The target is an anti-sigma factor antagonist from a Deltaproteobacteria bacterium, and the binder is a 90-residue miniprotein.

Target sequence: MKLEIRKEGDVGIVKPMEKRLDAFVAFEFKEKLLELIKGGTQNVILDLEKVEFVDSSGLGAMVSALKATSRNGNLVLCNVTDEVKSVLELTRLYRIFDIASDLQEAKRTIEAYKRGEKQLK

Starting binder sequence: DDREIRLTIDGLPVIVFVFPWPAGRDGPKPRYRLVIIAEVRLPDGRRELFVFIFDGVSEEDIEAKIKRVLRLLELYVDRGEPIEVNDVVN

Folding the sequences together gives this model.
Amino acid sequence: MKLEIRKEGDVGIVKPMEKRLDAFVAFEFKEKLLELIKGGTQNVILDLEKVEFVDSSGLGAMVSALKATSRNGNLVLCNVTDEVKSVLELTRLYRIFDIASDLQEAKRTIEAYKRGEKQLK
Amino acid sequence: DDREIRLTIDGLPVIVFVFPWPAGRDGPKPRYRLVIIAEVRLPDGRRELFVFIFDGVSEEDIEAKIKRVLRLLELYVDRGEPIEVNDVVN
Repeated sequence: MKLEIRKEGDVGIVKPMEKRLDAFVAFEFKEKLLELIKGGTQNVILDLEKVEFVDSSGLGAMVSALKATSRNGNLVLCNVTDEVKSVLELTRLYRIFDIASDLQEAKRTIEAYKRGEKQLK
Repeated sequence: DDREIRLTIDGLPVIVFVFPWPAGRDGPKPRYRLVIIAEVRLPDGRRELFVFIFDGVSEEDIEAKIKRVLRLLELYVDRGEPIEVNDVVN
């Protein structure tokens, strides 16, 4: 799968370049996210700007990443498209994910967590 | 505990995540969050996505919660019986 990963300070920014996070790519997506987190990058922003569809496998990869970060860090989603937002609302997964409108808001959310100004959902 | 349990219903995935839940609020025993993600095939051939979220589950209740969700999904698949699609069951 096509996936962009960059670091800004102690934050990993992960951007899937796929229109679909489905069973075809979900295993590699999950493995790359977990490798980043277990490698010491504890704060992750998942930039979903390009993602227009997600199935159960894609959601599973995202929940796996949330679980992996919950021990010592944070996961924030940003740039969520209307299509993916509808799925998160229908499944009520919006209750457990931090969702920011854009990358700058996602960074502010992580900084708020690091300062103890925000608590896990 | 960071368990992931992978199952299938009619060849479609069911994934169960078990998260630690903060101890102390509900006593000294460990508690968990369960997230169950399932894709099922309806009788008319359409696929439908379900997610179930349970918070504060005791260790001894985990298996019962999973079994209850699986039964509800199987009834939905077999008979089209509606599931109340809330993240809390019971």

Every structure, contact and change in binding described here is computed, not measured.

## Step 1: I53L

The substitution I53L, on the binder's strand 4, scores about level with the starting design, so the starting design remains the running best. The original I53 lies against L93 and I96 of the target. In the model, L53 keeps I96 but trades L93 for the target's R92. Both side chains are hydrophobic and similar in size, which probably explains why so little changes. The exact shape of the side chain here seems to matter less than its greasy character.

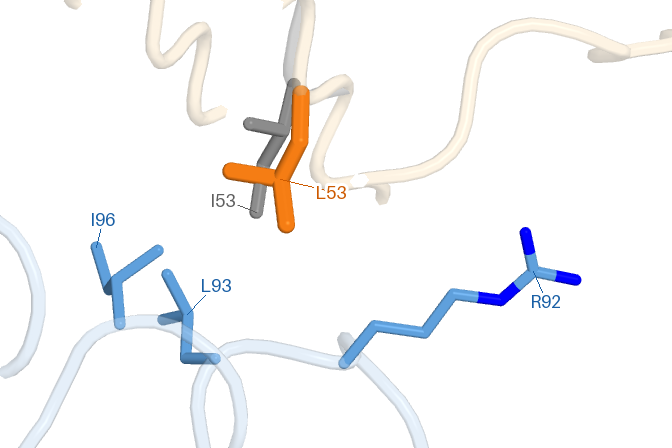
Close-up of I53L, with the old side chain in gray, the new one in orange and the target's R92, L93 and I96 in blue. The close-ups each come from a single predicted structure, whose polar contacts are dashed; some don't hold up in repeat predictions, and the text doesn't count them.

## Step 2: V51T/I53D

Two substitutions on strand 4 are made together, V51T and I53D. The pair is expected to be a far weaker binder than the running best, which stays unchanged. In that design, V51 packs against the target's T91 and L93, while I53 covers L93 and I96. With both replaced, the model no longer settles on a placement it trusts, so the new contacts cannot be read. A likely reason is that a polar and a charged side chain are poor substitutes for two hydrophobic ones beside L93 and I96. The step cannot say how much of the loss belongs to each.

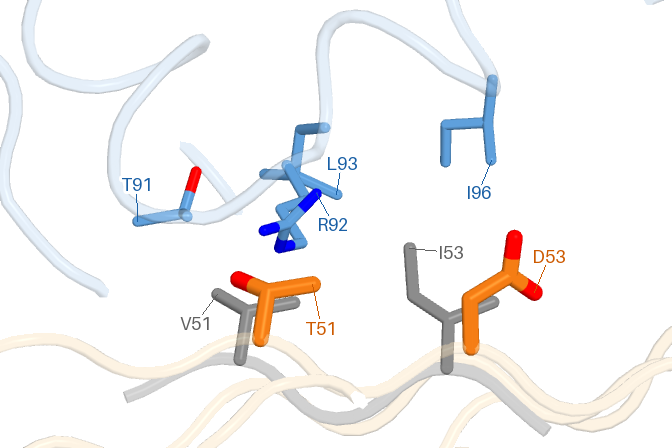
Close-up of V51T and I53D, with the target's T91, R92, L93 and I96.

## Step 3: E4Y/F17S

This step joins E4Y on strand 1 to F17S on strand 2. It scores far below the running best, which is kept. E4 starts with a salt bridge to the target's K30, a hydrogen bond to S64 and packing against K67. F17 lies over G60, V63 and S64. Afterwards Y4 has no lasting contact with the target, and S17 only grazes V63 and K67. Nearby contacts go too: the backbone hydrogen bond from D2 to K67, and the one from the R33 side chain to the backbone of K121. The pair probably suffers from giving up a negative charge beside lysines and a large aromatic surface at once, though the two effects cannot be separated.

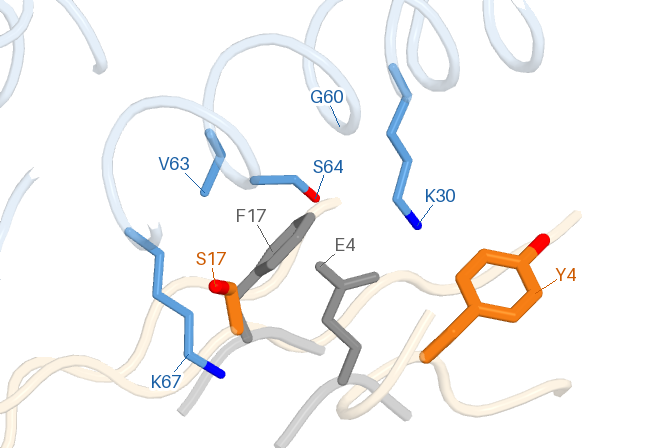
Close-up of E4Y and F17S, with the target's K30, G60, V63, S64 and K67.

## Step 4: D87S

The substitution D87S sits on the binder's helix 2. Its predicted binding is much the same as that of the running best, and the design is not replaced. D87 has no steady contact with the target, and neither does S87. Losing a negative charge this far from the interface would be expected to matter little, and the prediction agrees.

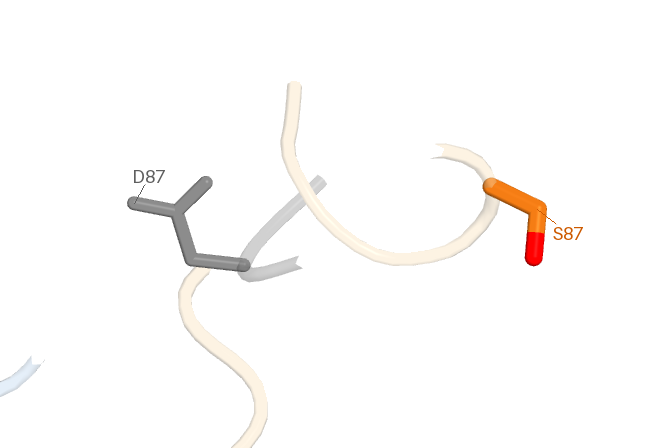
Close-up of D87S, with the old binder laid onto the new pose and no target residue near enough to be drawn.

## Step 5: I37M/E39A

I37M and E39A change two neighboring contact positions on strand 3. Together they are expected to make a far weaker binder, and the running best stands. I37 packs on the target's S56, L59 and V63; M37 keeps L59, picks up G60 and loses the other two. E39 hydrogen-bonds to S56 while sitting near the like charge of the target's D55, and A39 can do little more than brush S56. L49 also lets go of L59. The binder's own D55 gains a salt bridge with the target's R95, but this does not rescue the design. Alanine's side chain cannot hydrogen-bond, which may be part of the cost, but the contribution of I37M remains unknown.

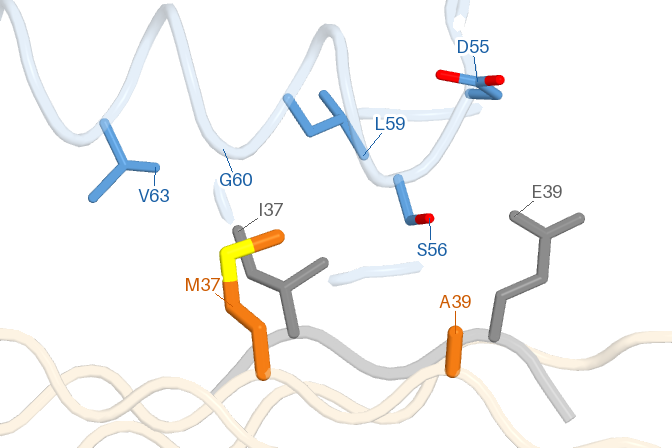
Close-up of I37M and E39A, with the target's D55, S56, L59, G60 and V63.

## Step 6: E4Q

Here E4Q is made alone, on strand 1. It scores far below the running best, so E4 is retained. This substitution keeps the side chain's size and polarity but removes its negative charge. The salt bridge to the target's K30 disappears, along with the packing on K67, and Q4 is left with only a marginal contact to S64. Because nothing else is altered, the result points to position 4 itself. The likely reason is that the charge is what holds this side chain among the target's lysines.

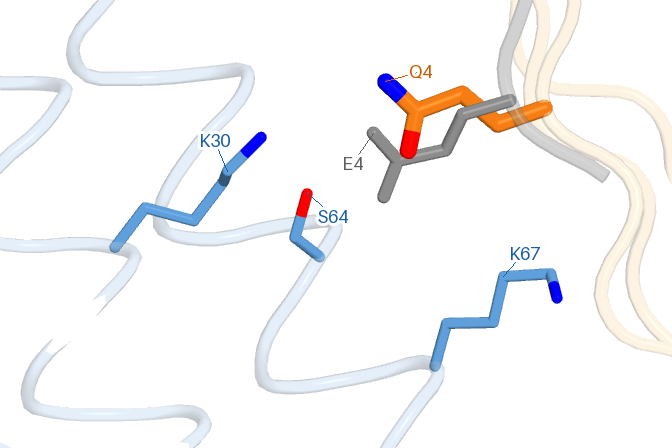
Close-up of E4Q, with the target's K30, S64 and K67.

## Step 7: E4G/E39Y

This step combines E4G on strand 1 with E39Y on strand 3. The double variant is predicted to bind far more weakly than the running best, which does not change. The starting residues hold two separate places on the target: E4 at K30, S64 and K67, and E39 at S56, close to D55. The model offers no reliable pose for the variant, so nothing can be said about what G4 or Y39 touches. Glycine certainly cannot supply the lost charge at position 4, which may contribute, but the pairing hides the share due to tyrosine.

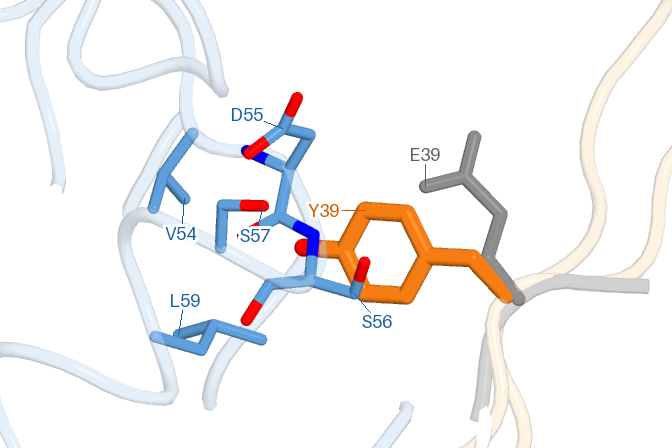
Close-up of E39Y, laid onto the pose of the earlier design, with the target's V54, D55, S56, S57 and L59.

## Step 8: R6S/I53Q

R6S on strand 1 and I53Q on strand 4 are tried together. The result scores far below the running best, and neither substitution is carried forward. R6 sits near the target's K30, a pairing of like charges, while I53 packs on L93 and I96. Once again no dependable pose emerges, so the new contacts are unknown. Polar glutamine is probably a poor match for the hydrophobic surface that I53 covers. Whether removing the positive charge at position 6 helps or hurts cannot be told from this pair.

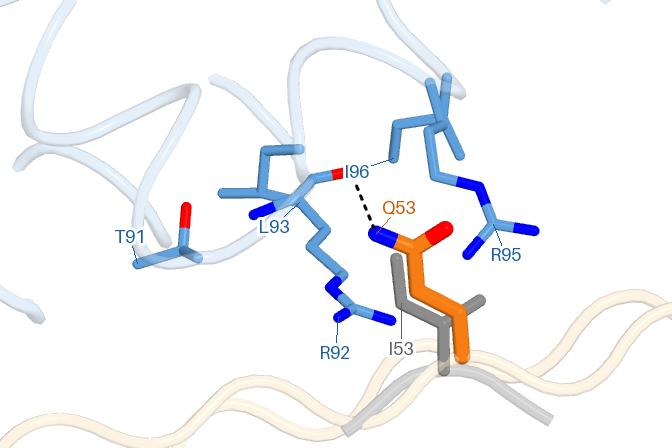
Close-up of I53Q, with the target's T91, R92, L93, R95 and I96.

## Step 9: D1M

The substitution D1M is at the first residue, in the loop before strand 1. It is expected to be a stronger binder than the starting design and becomes the running best, so M1 is carried forward. Neither D1 nor M1 has a steady contact with the target, and the one listed change is a loss, the backbone hydrogen bond from the binder's D2 to K67. The contacts therefore do not explain the gain.

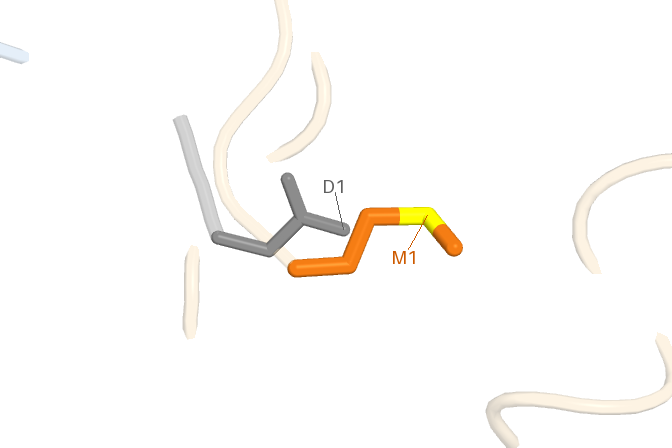
Close-up of D1M, with no target residue near enough to be drawn.

## Step 10: D2T

Next to the new M1, the loop substitution D2T is made on its own. It scores far below the running best, which keeps D2. In that design D2 forms a salt bridge with the target's K67, whereas T2 has no steady contact at all. Threonine is polar but uncharged, so it cannot replace that salt bridge, and this is the probable reason for the drop.

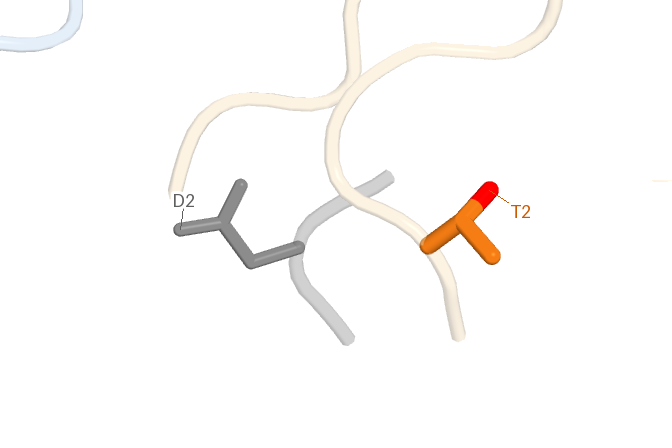
Close-up of D2T, with the old binder laid onto the new pose and no target residue near enough to be drawn.

## Step 11: E39D

E39D, on strand 3, preserves the negative charge and shortens the side chain. Even so, it is predicted to be a far weaker binder, and E39 stays in the running best. D39 still hydrogen-bonds to the target's S56 and packs against it, and the close approach to the like-charged D55 is no longer listed. On paper that looks harmless or even favorable, so the contacts leave the size of the loss unexplained. What the step does show is that a negative charge at this position is not enough by itself.

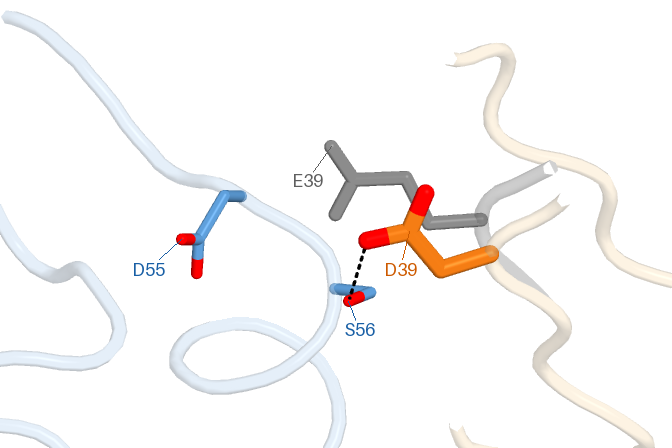
Close-up of E39D, with the target's D55 and S56.

## Step 12: L49Y

The single substitution L49Y places a larger aromatic side chain on strand 4. It scores far below the running best, so L49 remains. L49 packs on the target's S56, L59 and T91. Y49 holds on to S56 only, and the approach of the binder's E39 to D55 also drops out. Tyrosine is bulkier than leucine and carries a polar hydroxyl, so it may simply not fit the space that L49 fills.

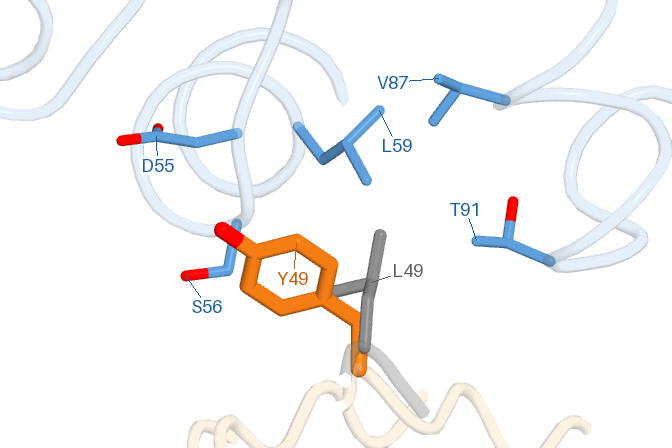
Close-up of L49Y, with the target's D55, S56, L59, V87 and T91.

## Step 13: E4L/R33K

E4L on strand 1 is paired with R33K on strand 3. The pair is expected to bind far more weakly, and the running best is unchanged. L4 loses both the salt bridge to the target's K30 and the hydrogen bond to S64, ending without a steady contact. K33 still packs on I96, but it no longer hydrogen-bonds to the backbone of K121 and now lies near the like charge of R95. Elsewhere, D2 gives up its salt bridge with K67 for packing, the backbones of R3 and V18 gain hydrogen bonds to K67, and I53 loses L93. A hydrophobic side chain cannot answer the charge on K30, which is a plausible part of the loss; R33K may add to it.

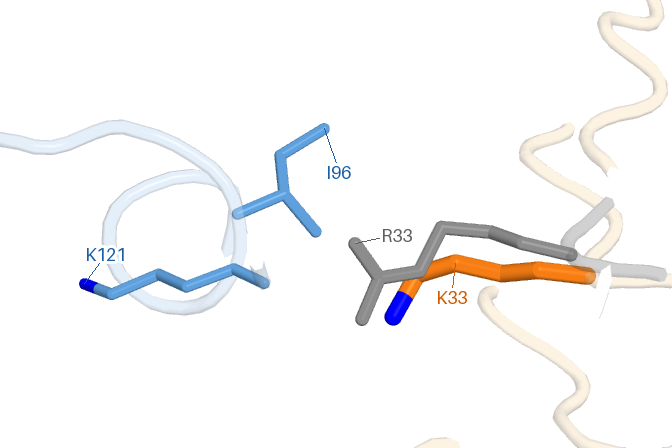
Close-up of R33K, with the target's I96 and K121.

## Step 14: I5E/V40A

I5E on strand 1 and V40A on strand 3 are introduced together. The pair scores above the running best and replaces it, so E5 and A40 now join M1. None of the old or new side chains at these two positions has a steady contact with the target. The changes appear next door, where D2 and E4 both pack on the target's K67 and E4 adds a salt bridge to it. Those extra contacts may account for the gain, but the model does not show how the substitutions bring them about, or which of the two matters.

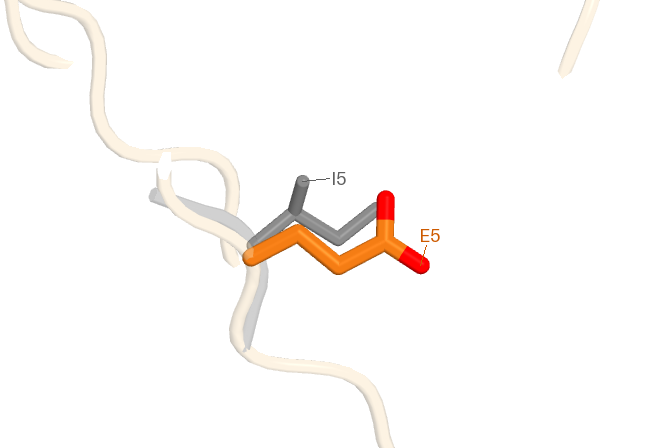
Close-up of I5E, with no target residue near enough to be drawn.

## Step 15: E4R/R47Q

This step reverses the charge on strand 1 with E4R and removes one on strand 4 with R47Q. The variant is predicted to be a far weaker binder, and the running best holds. E4 now bridges both K30 and K67 of the target, hydrogen-bonds to S64 and packs on K67; R4 keeps none of this. R47 had only a slight contact with the target's D55, and Q47 has no steady one. F17 also loses K67, P22 loses L120 and V35 loses V63. Arginine's positive charge would be expected to repel the two lysines, although R47Q may have some part in the result.

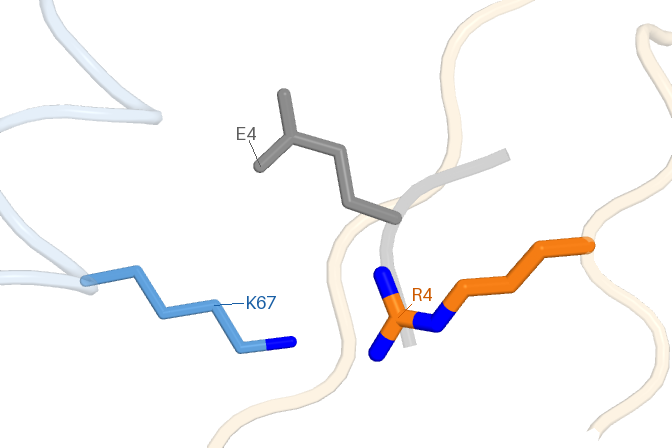
Close-up of E4R, with the old binder laid onto the new pose and the target's K67.

## Step 16: E39L/V51E

E39L on strand 3 and V51E on strand 4 swap a charged residue for a hydrophobic one and a hydrophobic residue for a charged one. Together they score far below the running best, which is kept. E39 hydrogen-bonds to both the side chain and the backbone of the target's S56, and V51 packs on T91 and L93. The model finds no trustworthy pose for the variant, so its contacts stay unknown. Leucine's side chain cannot make hydrogen bonds and glutamate is a poor partner for L93, so either change could be costly.

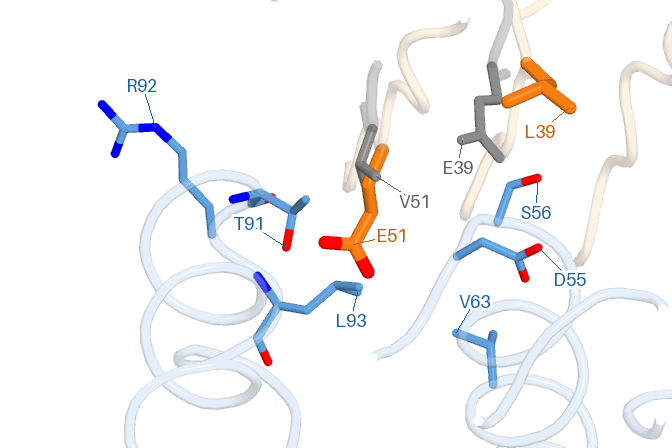
Close-up of E39L and V51E, laid onto the pose of the earlier design, with the target's D55, S56, V63, T91, R92 and L93.

## Step 17: E39H

E39H tests strand 3 by itself, with an aromatic ring that can still hydrogen-bond. It is expected to be a far weaker binder, and E39 stays. H39 packs on the target's D55 and S56 and keeps a hydrogen bond to S56, but the one to the backbone of S56 is gone. At the other end of the interface, D2 no longer packs on K67, and E4 loses both its packing and its salt bridge there. Those losses fit the direction of the result, though why a change at position 39 should reach so far is unclear.

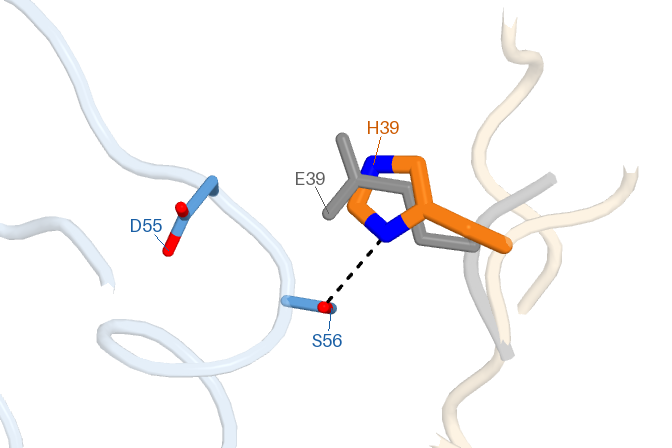
Close-up of E39H, with the target's D55 and S56.

## Step 18: L49A

The substitution L49A trims the side chain on strand 4 to a small stub. It scores below the running best, plainly though not drastically, and is not adopted. A49 still touches the target's S56 but loses L59 and T91. Both hydrogen bonds from the binder's E39 to S56 also vanish. Alanine stays hydrophobic but is probably too small to cover what leucine covers.

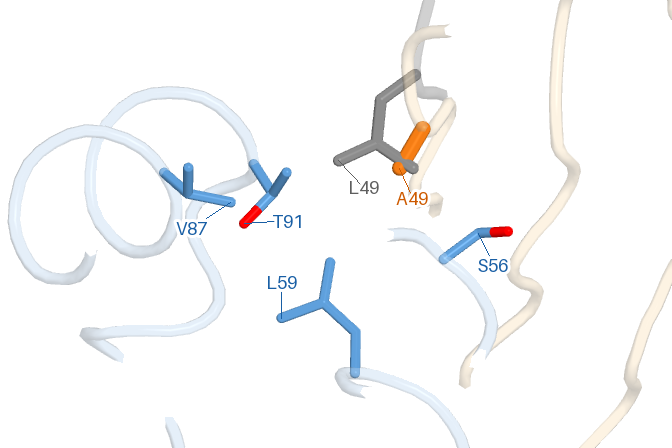
Close-up of L49A, with the target's S56, L59, V87 and T91.

## The best design and what this target wants

The overall best is the design from step 14, which carries D1M, I5E and V40A and is predicted to be a far stronger binder than the starting design.

Final binder sequence: MDREERLTIDGLPVIVFVFPWPAGRDGPKPRYRLVIIAEARLPDGRRELFVFIFDGVSEEDIEAKIKRVLRLLELYVDRGEPIEVNDVVN

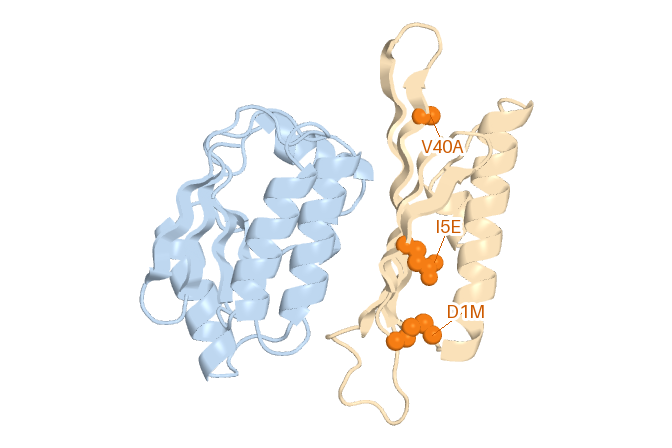
The whole final complex, with the target in pale blue, the binder in pale orange and the side chains that differ from the start as orange spheres.

The predictions favor a binder that meets this target with negative charge at one end and hydrophobic side chains across the middle and far end. Near the target's K30 and K67, positions 2 and 4 call for acidic residues. D2T and E4Q, each made alone, are both predicted to cost a great deal, and every other replacement of E4 falls in a pair that does just as badly. Neutral, hydrophobic or positive side chains are best avoided there.

At position 39, the glutamate beside the target's S56 is worth keeping. Aspartate and histidine each fail alone in the predictions, even though both keep a hydrogen bond to S56, so preserving that one contact is no guarantee.

Position 49 favors leucine over both a larger and a smaller side chain, since tyrosine and alanine each lose the target's L59 and T91. Position 53, facing L93 and I96, accepts leucine or isoleucine. Polar or charged residues at 51 and 53 appear only in failing pairs, so avoiding them is sensible but not proven by any single substitution. The same caution applies to keeping F17, R33 and I37, while F19, V35 and P22 touch the target but are never varied.

Finally, the predicted gains come from positions without steady contacts of their own, 1 and the pair 5 and 40. Such sites deserve testing once the contact residues are settled, though D87S shows that a change away from the interface may also do nothing.